Q: The target is a Propionibacteriaceae protein of the polyketide cyclase / dehydrase and lipid transport family, possibly just one domain of it. How does the starting minibinder sit on it?

Target: MSWTVAVAGPLPADEAWQRYADLRRWSDWSPQIRSVEASSTALVTGMTGTVRSLGPTALPFTVESVDAAARRWSWRVGIGPATVRMEHAIEARGDGCVATLTVHAPLPLAFGYAQACRPALHRLTS

Starting design: NIFDDLSDDEIELFRRLMDPPFFEYYLKQLKKAREEIDGDDEDDEKKILEKAAAATAAYWANR

A model of the two together, with the target as the first chain:
């Protein structure tokens, strides 16, 4: 099961993409990310790391794919028997962009998390 | 029924991904909406999700 949310904003698509592509910027625009430690500062396929969200525990992640030309990427976040896969896209729209997030999880969790991410997507695109 | 397939491990993962008090309130609102909406088709499931998310957003807007 999955749920998709989309948020439009005035930032040009390439500038919004750089906020994903440079891991050093994640805690600057995302209120849900306190810090990230990873094998690279640039978003690349196959990289691994840990992300500290609002909870006390760092969560391991693996980046599954990055397509910079299409402005799409995906990753898995989780510990042990449970992981969540998330797909991100940025599409140009006029002078601004639309950021799309798809959360692959049981629908109550995917829906709730995707809605909770809307403020971060607003900051990403503004 | 989409509400019966939630494993404890998945719930704990999302608790850690989200603001924990926000997540706990959302879970309570899901339970409340399931008690109020007496059906199990896809439209009823969506109404339950939307009702819980709207109540949670309204609560946090007033904090």
């Amino acid at each position: 099961m999955s749920w998709t949310v989309a948020v439009a904003g005035p930032l040009p698509a390439d500038e919004a993409w750089q906020r994903y592509a440079d891991l050093r910027r994640w805690s600057d625009w995302s209120p849900q990310i306190r810090s990230v430690e990873a094998s690279s500062t640039a978003l690349v396929t196959g990289m691994t790391g840990t992300v500290r969200s609002l909870g006390p525990t760092a969560l391991p992640f693996t980046v599954e794919s990055v397509d910079a030309a299409a402005r799409r990427w995906s990753w898995r976040v989780g510990i042990g028997p449970a992981t969540v896969r998330m797909e991100h896209a940025i599409e140009a729209r006029g002078d601004g962009c639309v950021a799309t997030l798809t959360v692959h999880a049981p629908l109550p969790l995917a829906f709730g998390y995707a809605q909770a991410c809307r403020p971060a997507l607003h900051r990403l695109t503004s | 029924n989409i509400f019966d397939d939630l494993s404890d491990d998945e719930i704990e993962l999302f608790r850690r991904l989200m603001d924990p008090p926000f997540f706990e309130y959302y879970l309570k609102q899901l339970k409340k909406a399931r008690e109020e909406i007496d059906g199990d088709d896809e439209d009823d499931e969506k109404k339950i999700l939307e009702k819980a998310a709207a109540a949670t957003a309204a609560y946090w807007a007033n904090r």

A: The binder has three helices. The first lays L13, F14 and L17 against a hydrophobic patch that includes the target's L59, V84 and Y113. The other two, with the opening loop, gather around the target helix running from L107 to A116. All structures and outcomes here are computed predictions about the interface, not measurements.

Q: What happens with the binder mutations L6I, L13I, F22L and Y26I?

A: Predicted affinity falls sharply. In helix 1, I13 loses leucine's contacts with target T83 and V84. In helix 2, I26 has no hydroxyl to keep tyrosine's hydrogen bonds to the target backbone at P108 and G112. Either loss could contribute. The starting design remains the incumbent, the best so far and the base for each new candidate.

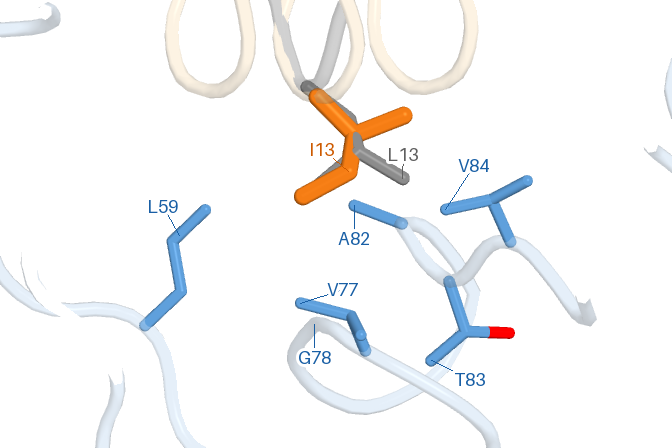
L13I is shown near target L59, T83 and V84, with the old side chain gray, the new one orange and target residues blue. Only one of the repeated predictions is pictured each time, with dashes for its possible hydrogen bonds; the description keeps to bonds found in a majority of the models.

Q: What about R15M, E36G, K46E and W60F?

A: This candidate scores far below the incumbent. Of these helical positions, only K46 meets the target, grazing W3, and E46 loses that touch. The contacts explain little, though glycine at 36 might destabilize helix 2.

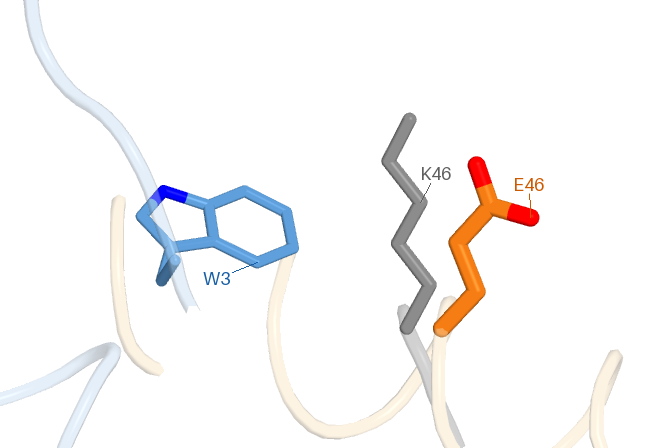
K46E is shown beside target W3.

Q: And D19R with L49I?

A: Computed binding goes down steeply. R19, in a loop, still meets target L54, and I49, in helix 3, still meets L107, P108 and F111. Elsewhere, the binder's I2, L6 and F22 lose some packing, suggesting a subtle shift in fit that cannot be assigned to either mutation alone.

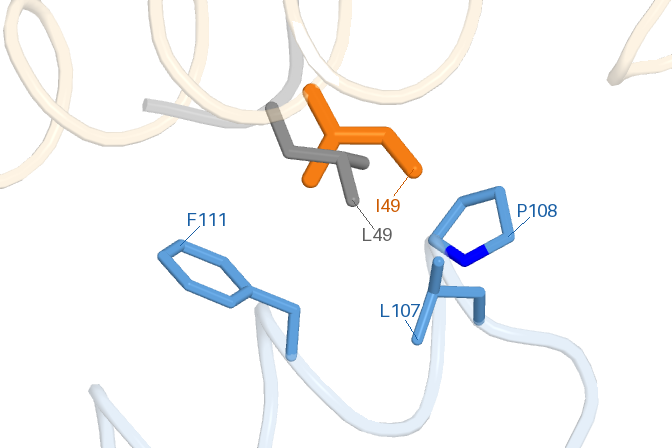
L49I is shown with target L107, P108 and F111.

Q: How do L17M and Y26I fare?

A: The pair is strongly disfavored by the calculation. M17 keeps its backbone hydrogen bond to target S53 but trades L59 for V84 and M86. I26 again loses tyrosine's hydrogen bonds and only brushes the target helix. That recurring loss suggests tyrosine is useful, although no candidate isolates it.

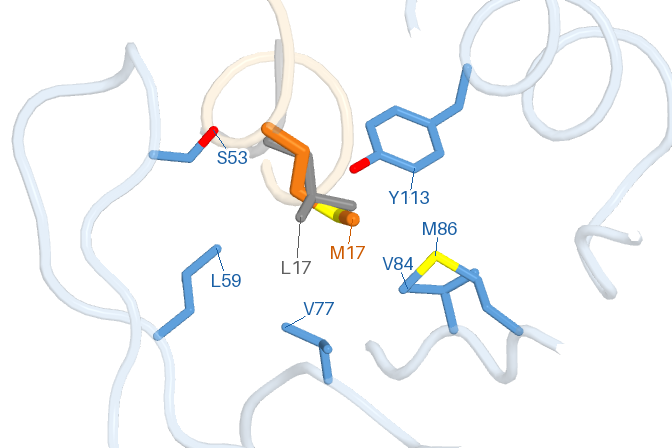
L17M is shown among target S53, L59, V84, M86 and Y113.

Q: What comes of I2L, F3W, E10A and A53E?

A: Predicted affinity falls. In the opening loop, L2 loses target P108, while the new tryptophan keeps it. The short A10 in helix 1 hardly reaches target P106. E53 in helix 3 adds a contact with target Q115, but the combination is not kept.

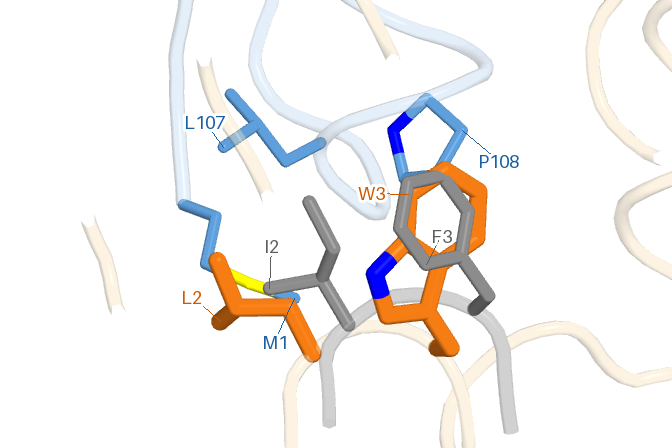
I2L and F3W are shown near target M1, L107 and P108.

Q: Suppose the mutations are F3R, E10R, F14N and F22E?

A: Computed binding goes down drastically, and no reliable pose emerges. The binder's F3 rests on target P108 in the incumbent, F22 on A116, and F14 among V84, V103, A105, L109 and Y113. Making all of them polar probably removes much of the hydrophobic packing.

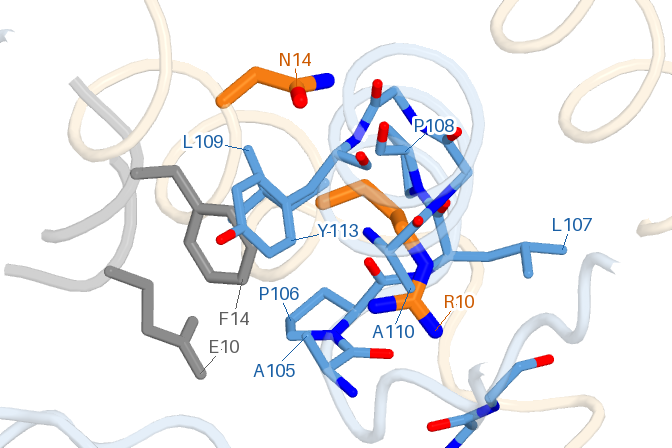
F14N and E10R are shown near target P106, L109 and Y113, with the candidate laid onto the incumbent's pose.

Q: What do E10Q, R15M, K28E and D43E do?

A: They score far below the incumbent. Q10 still touches target P106, and the other positions, spread over the three helices, have no lasting contact before or after. The binder's L13 loses target A82, but the contacts hardly account for so large a drop.

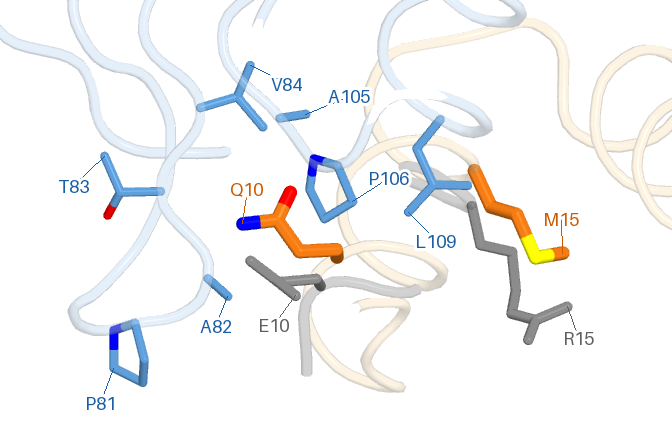
E10Q and R15M are shown with target A82, V84 and P106.

Q: And F3N together with F14M?

A: Predicted affinity falls a long way, and the binder's placement becomes uncertain. Methionine is hydrophobic but may not fill the space beside target V84 and Y113 as a flat ring does. Losing the ring against target P108 could matter just as much.

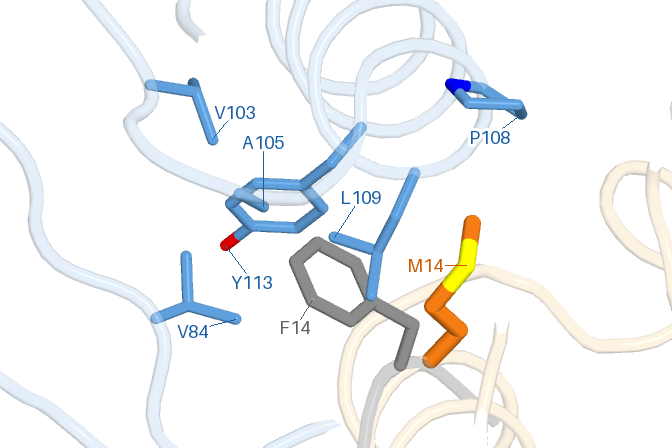
F14M is shown with target V84, A105, L109 and Y113.

Q: How about L13E, L17F, I48V and L49I?

A: The calculation heavily disfavors them and gives no dependable pose, so the new contacts are unknown. Plausibly, E13 brings a charge to the nonpolar patch around target L59 and V84, while F17 crowds the space by L59 and Y113. The starting design is still the incumbent.

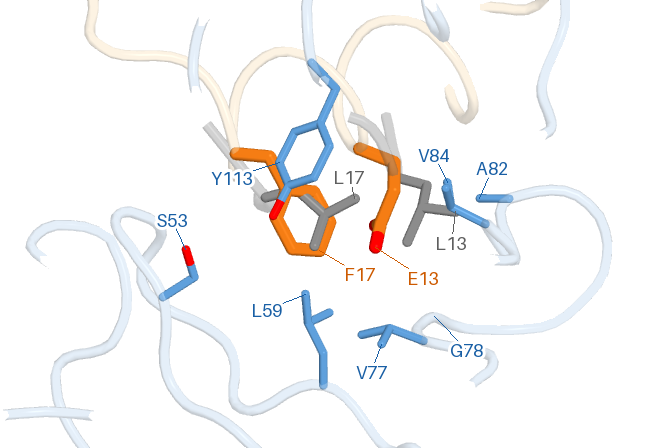
L17F and L13E are shown with target S53, L59, V84 and Y113.

Q: What follows from I2V, R16N, D44S and L49M?

A: Predicted affinity rises, and all four mutations carry forward. In helix 1, R16 simply leans on target L59. N16 keeps that contact, hydrogen-bonds to T57, and pairs its backbone with that of L54 and G55. A short polar residue seems to suit this target loop, though it is not tested alone. V2 and M49 keep their predecessors' partners, and S44 makes no steady contact.

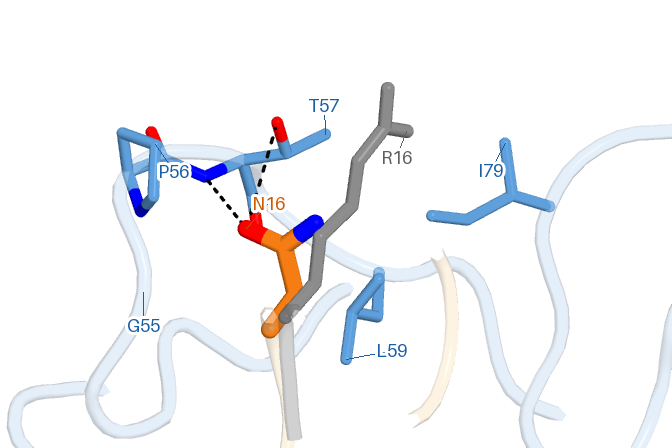
R16N is shown beside target G55, P56, T57 and L59.

Q: What about R15E and A53F?

A: Computed binding goes up, making this the new incumbent. In helix 3, A53 reaches only target F111, whereas F53 spreads across F111, G112, Q115 and A116. Position 15 just skims target G55 either way. The ring's wider coverage is the likelier explanation, although the binder's E12 and L30 also gain packing.

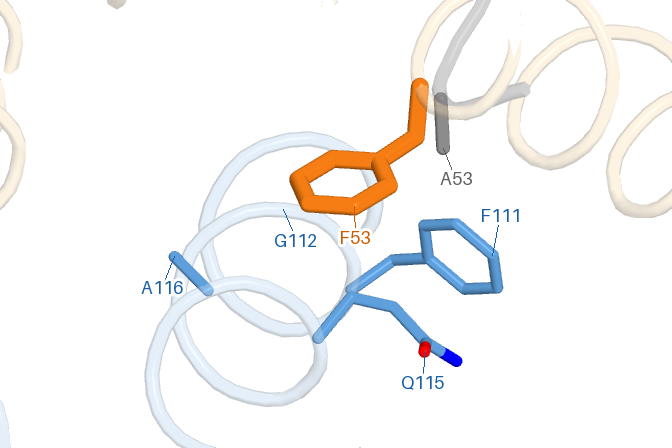
A53F is shown against target F111, G112, Q115 and A116.

Q: How does a candidate with E15Y, L30F, E50Q and F53L compare?

A: It scores far below the incumbent. L53 gives up target G112 and A116, and helix 1 loses contact with target I79 and A82, even as Y15 gains P56. F30 and Q50 keep the same partners. This fits a benefit from the ring at 53 without proving one.

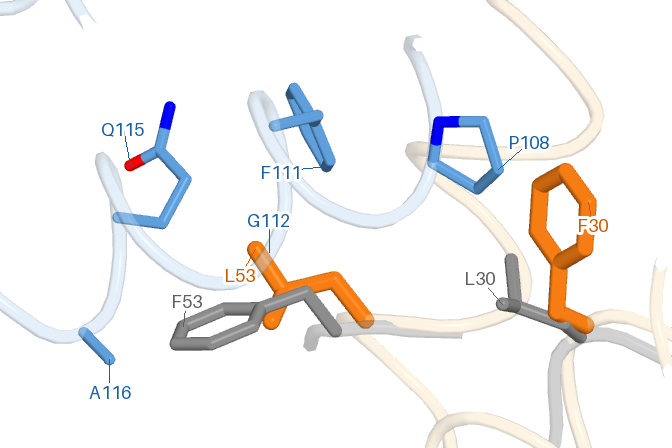
F53L and L30F are shown with target P108, F111, Q115 and A116.

Q: And L6V with D9G?

A: Computed binding is about level, so the incumbent stays. V6, in the opening loop, keeps target L109 but loses P106. G9, in helix 1, loses target P81, and nearby contacts with G78 and I79 also go. These contacts appear to contribute little.

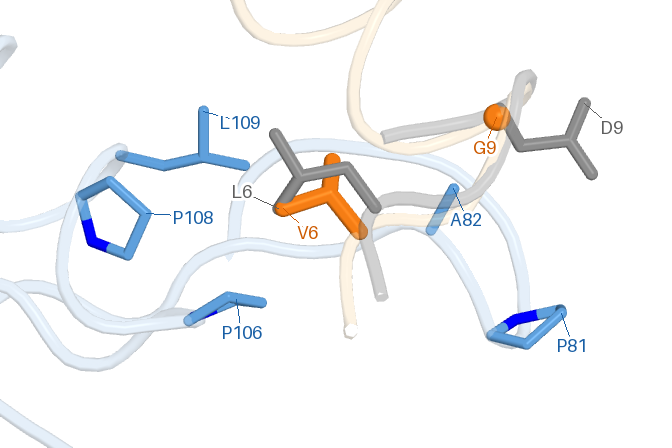
L6V and D9G are shown near target P81, A82, P106 and L109.

Q: What is the effect of V2W, F14I, N16S and L30M?

A: Predicted affinity falls steeply. Where F14 touches target V84, A105, L109 and Y113, I14 reaches only L109. S16 preserves the backbone pairing but loses target T57. The bulky W2 picks up target P106 and L109 as the binder's L6 loses them, while M30 stays on P108. Thinner packing along helix 1 is a plausible cause.

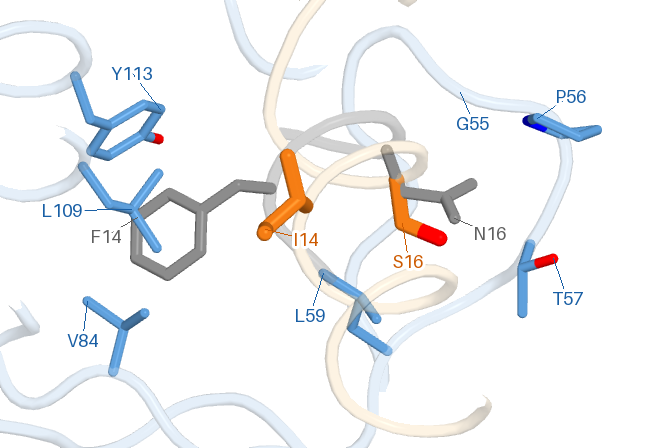
N16S and F14I are shown with target G55, T57, V84, L109 and Y113.

Q: What about E10Q and K46Q?

A: Predicted affinity is essentially unchanged, and neither is adopted. Q10 still lies against target P106, and Q46 against target W3, suggesting that neither contact needs a charge.

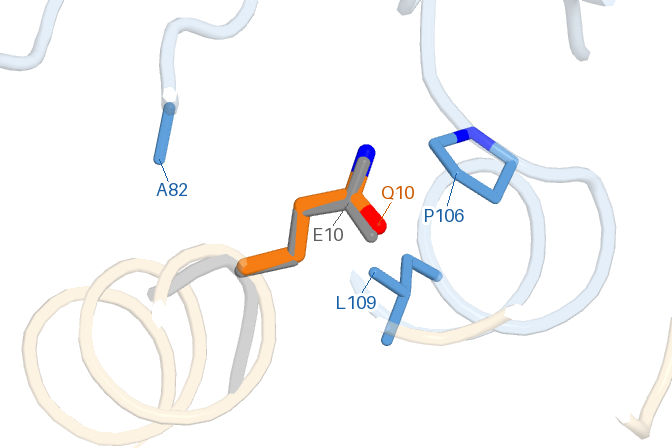
E10Q is shown near target A82, P106 and L109.

Q: And F14R with M18Q?

A: This candidate is strongly disfavored by the calculation, with no trustworthy placement. In the incumbent, both helix 1 residues press against target Y113, and M18 also covers G112. Burying a charge and an amide on that largely nonpolar surface is probably costly.

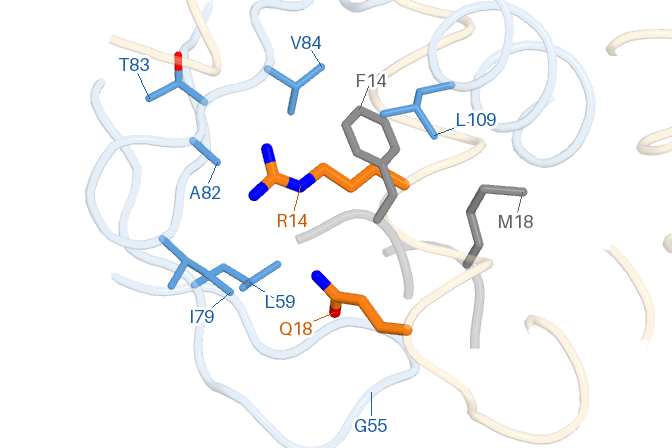
F14R and M18Q are shown with target L59, V84 and L109, with the candidate laid onto the incumbent's pose.

Q: Which design comes out best overall?

A: The one carrying I2V, R15E, R16N, D44S, L49M and A53F. It scores far above the start, and its interface is predicted with confidence.

Final design: NVFDDLSDDEIELFENLMDPPFFEYYLKQLKKAREEIDGDDEDSEKKIMEKAFAATAAYWANR

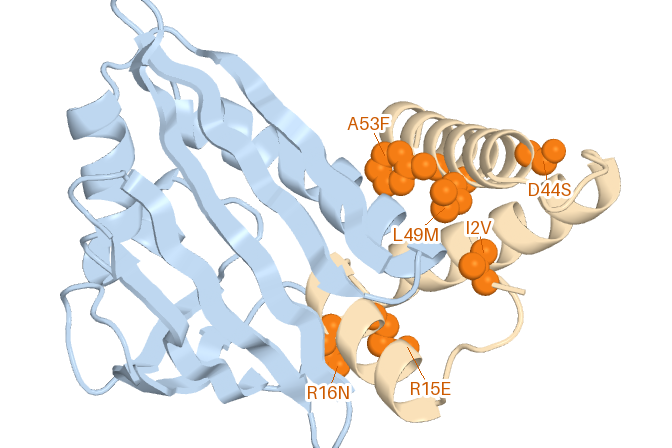
The whole final complex is shown with the target pale blue, the binder pale orange and the side chains that differ from the start as orange spheres.

Q: What does this target want from a binder?

A: The predictions favor a hydrophobic face on helix 1, made of L13, F14, L17 and M18, against the target surface around L59, V84, L109 and Y113. Beside it, they favor asparagine at 16, hydrogen-bonding to the target loop from L54 to T57. Along the target helix, they favor nonpolar residues at binder positions 2, 3 and 49 around P108, tyrosine at 26 to bond with the backbone, and phenylalanine at 53 to span F111 to A116. Binder positions 6, 9, 10 and 46 appear more tolerant.

The predictions argue against putting polar or charged residues on the hydrophobic face, or giving up the rings at 3, 14, 26 and 53. Every candidate that replaces F14 scores far lower, even with another hydrophobic residue there, so shape seems to matter too. Because the mutations always come in groups, each preference for a single position remains an inference.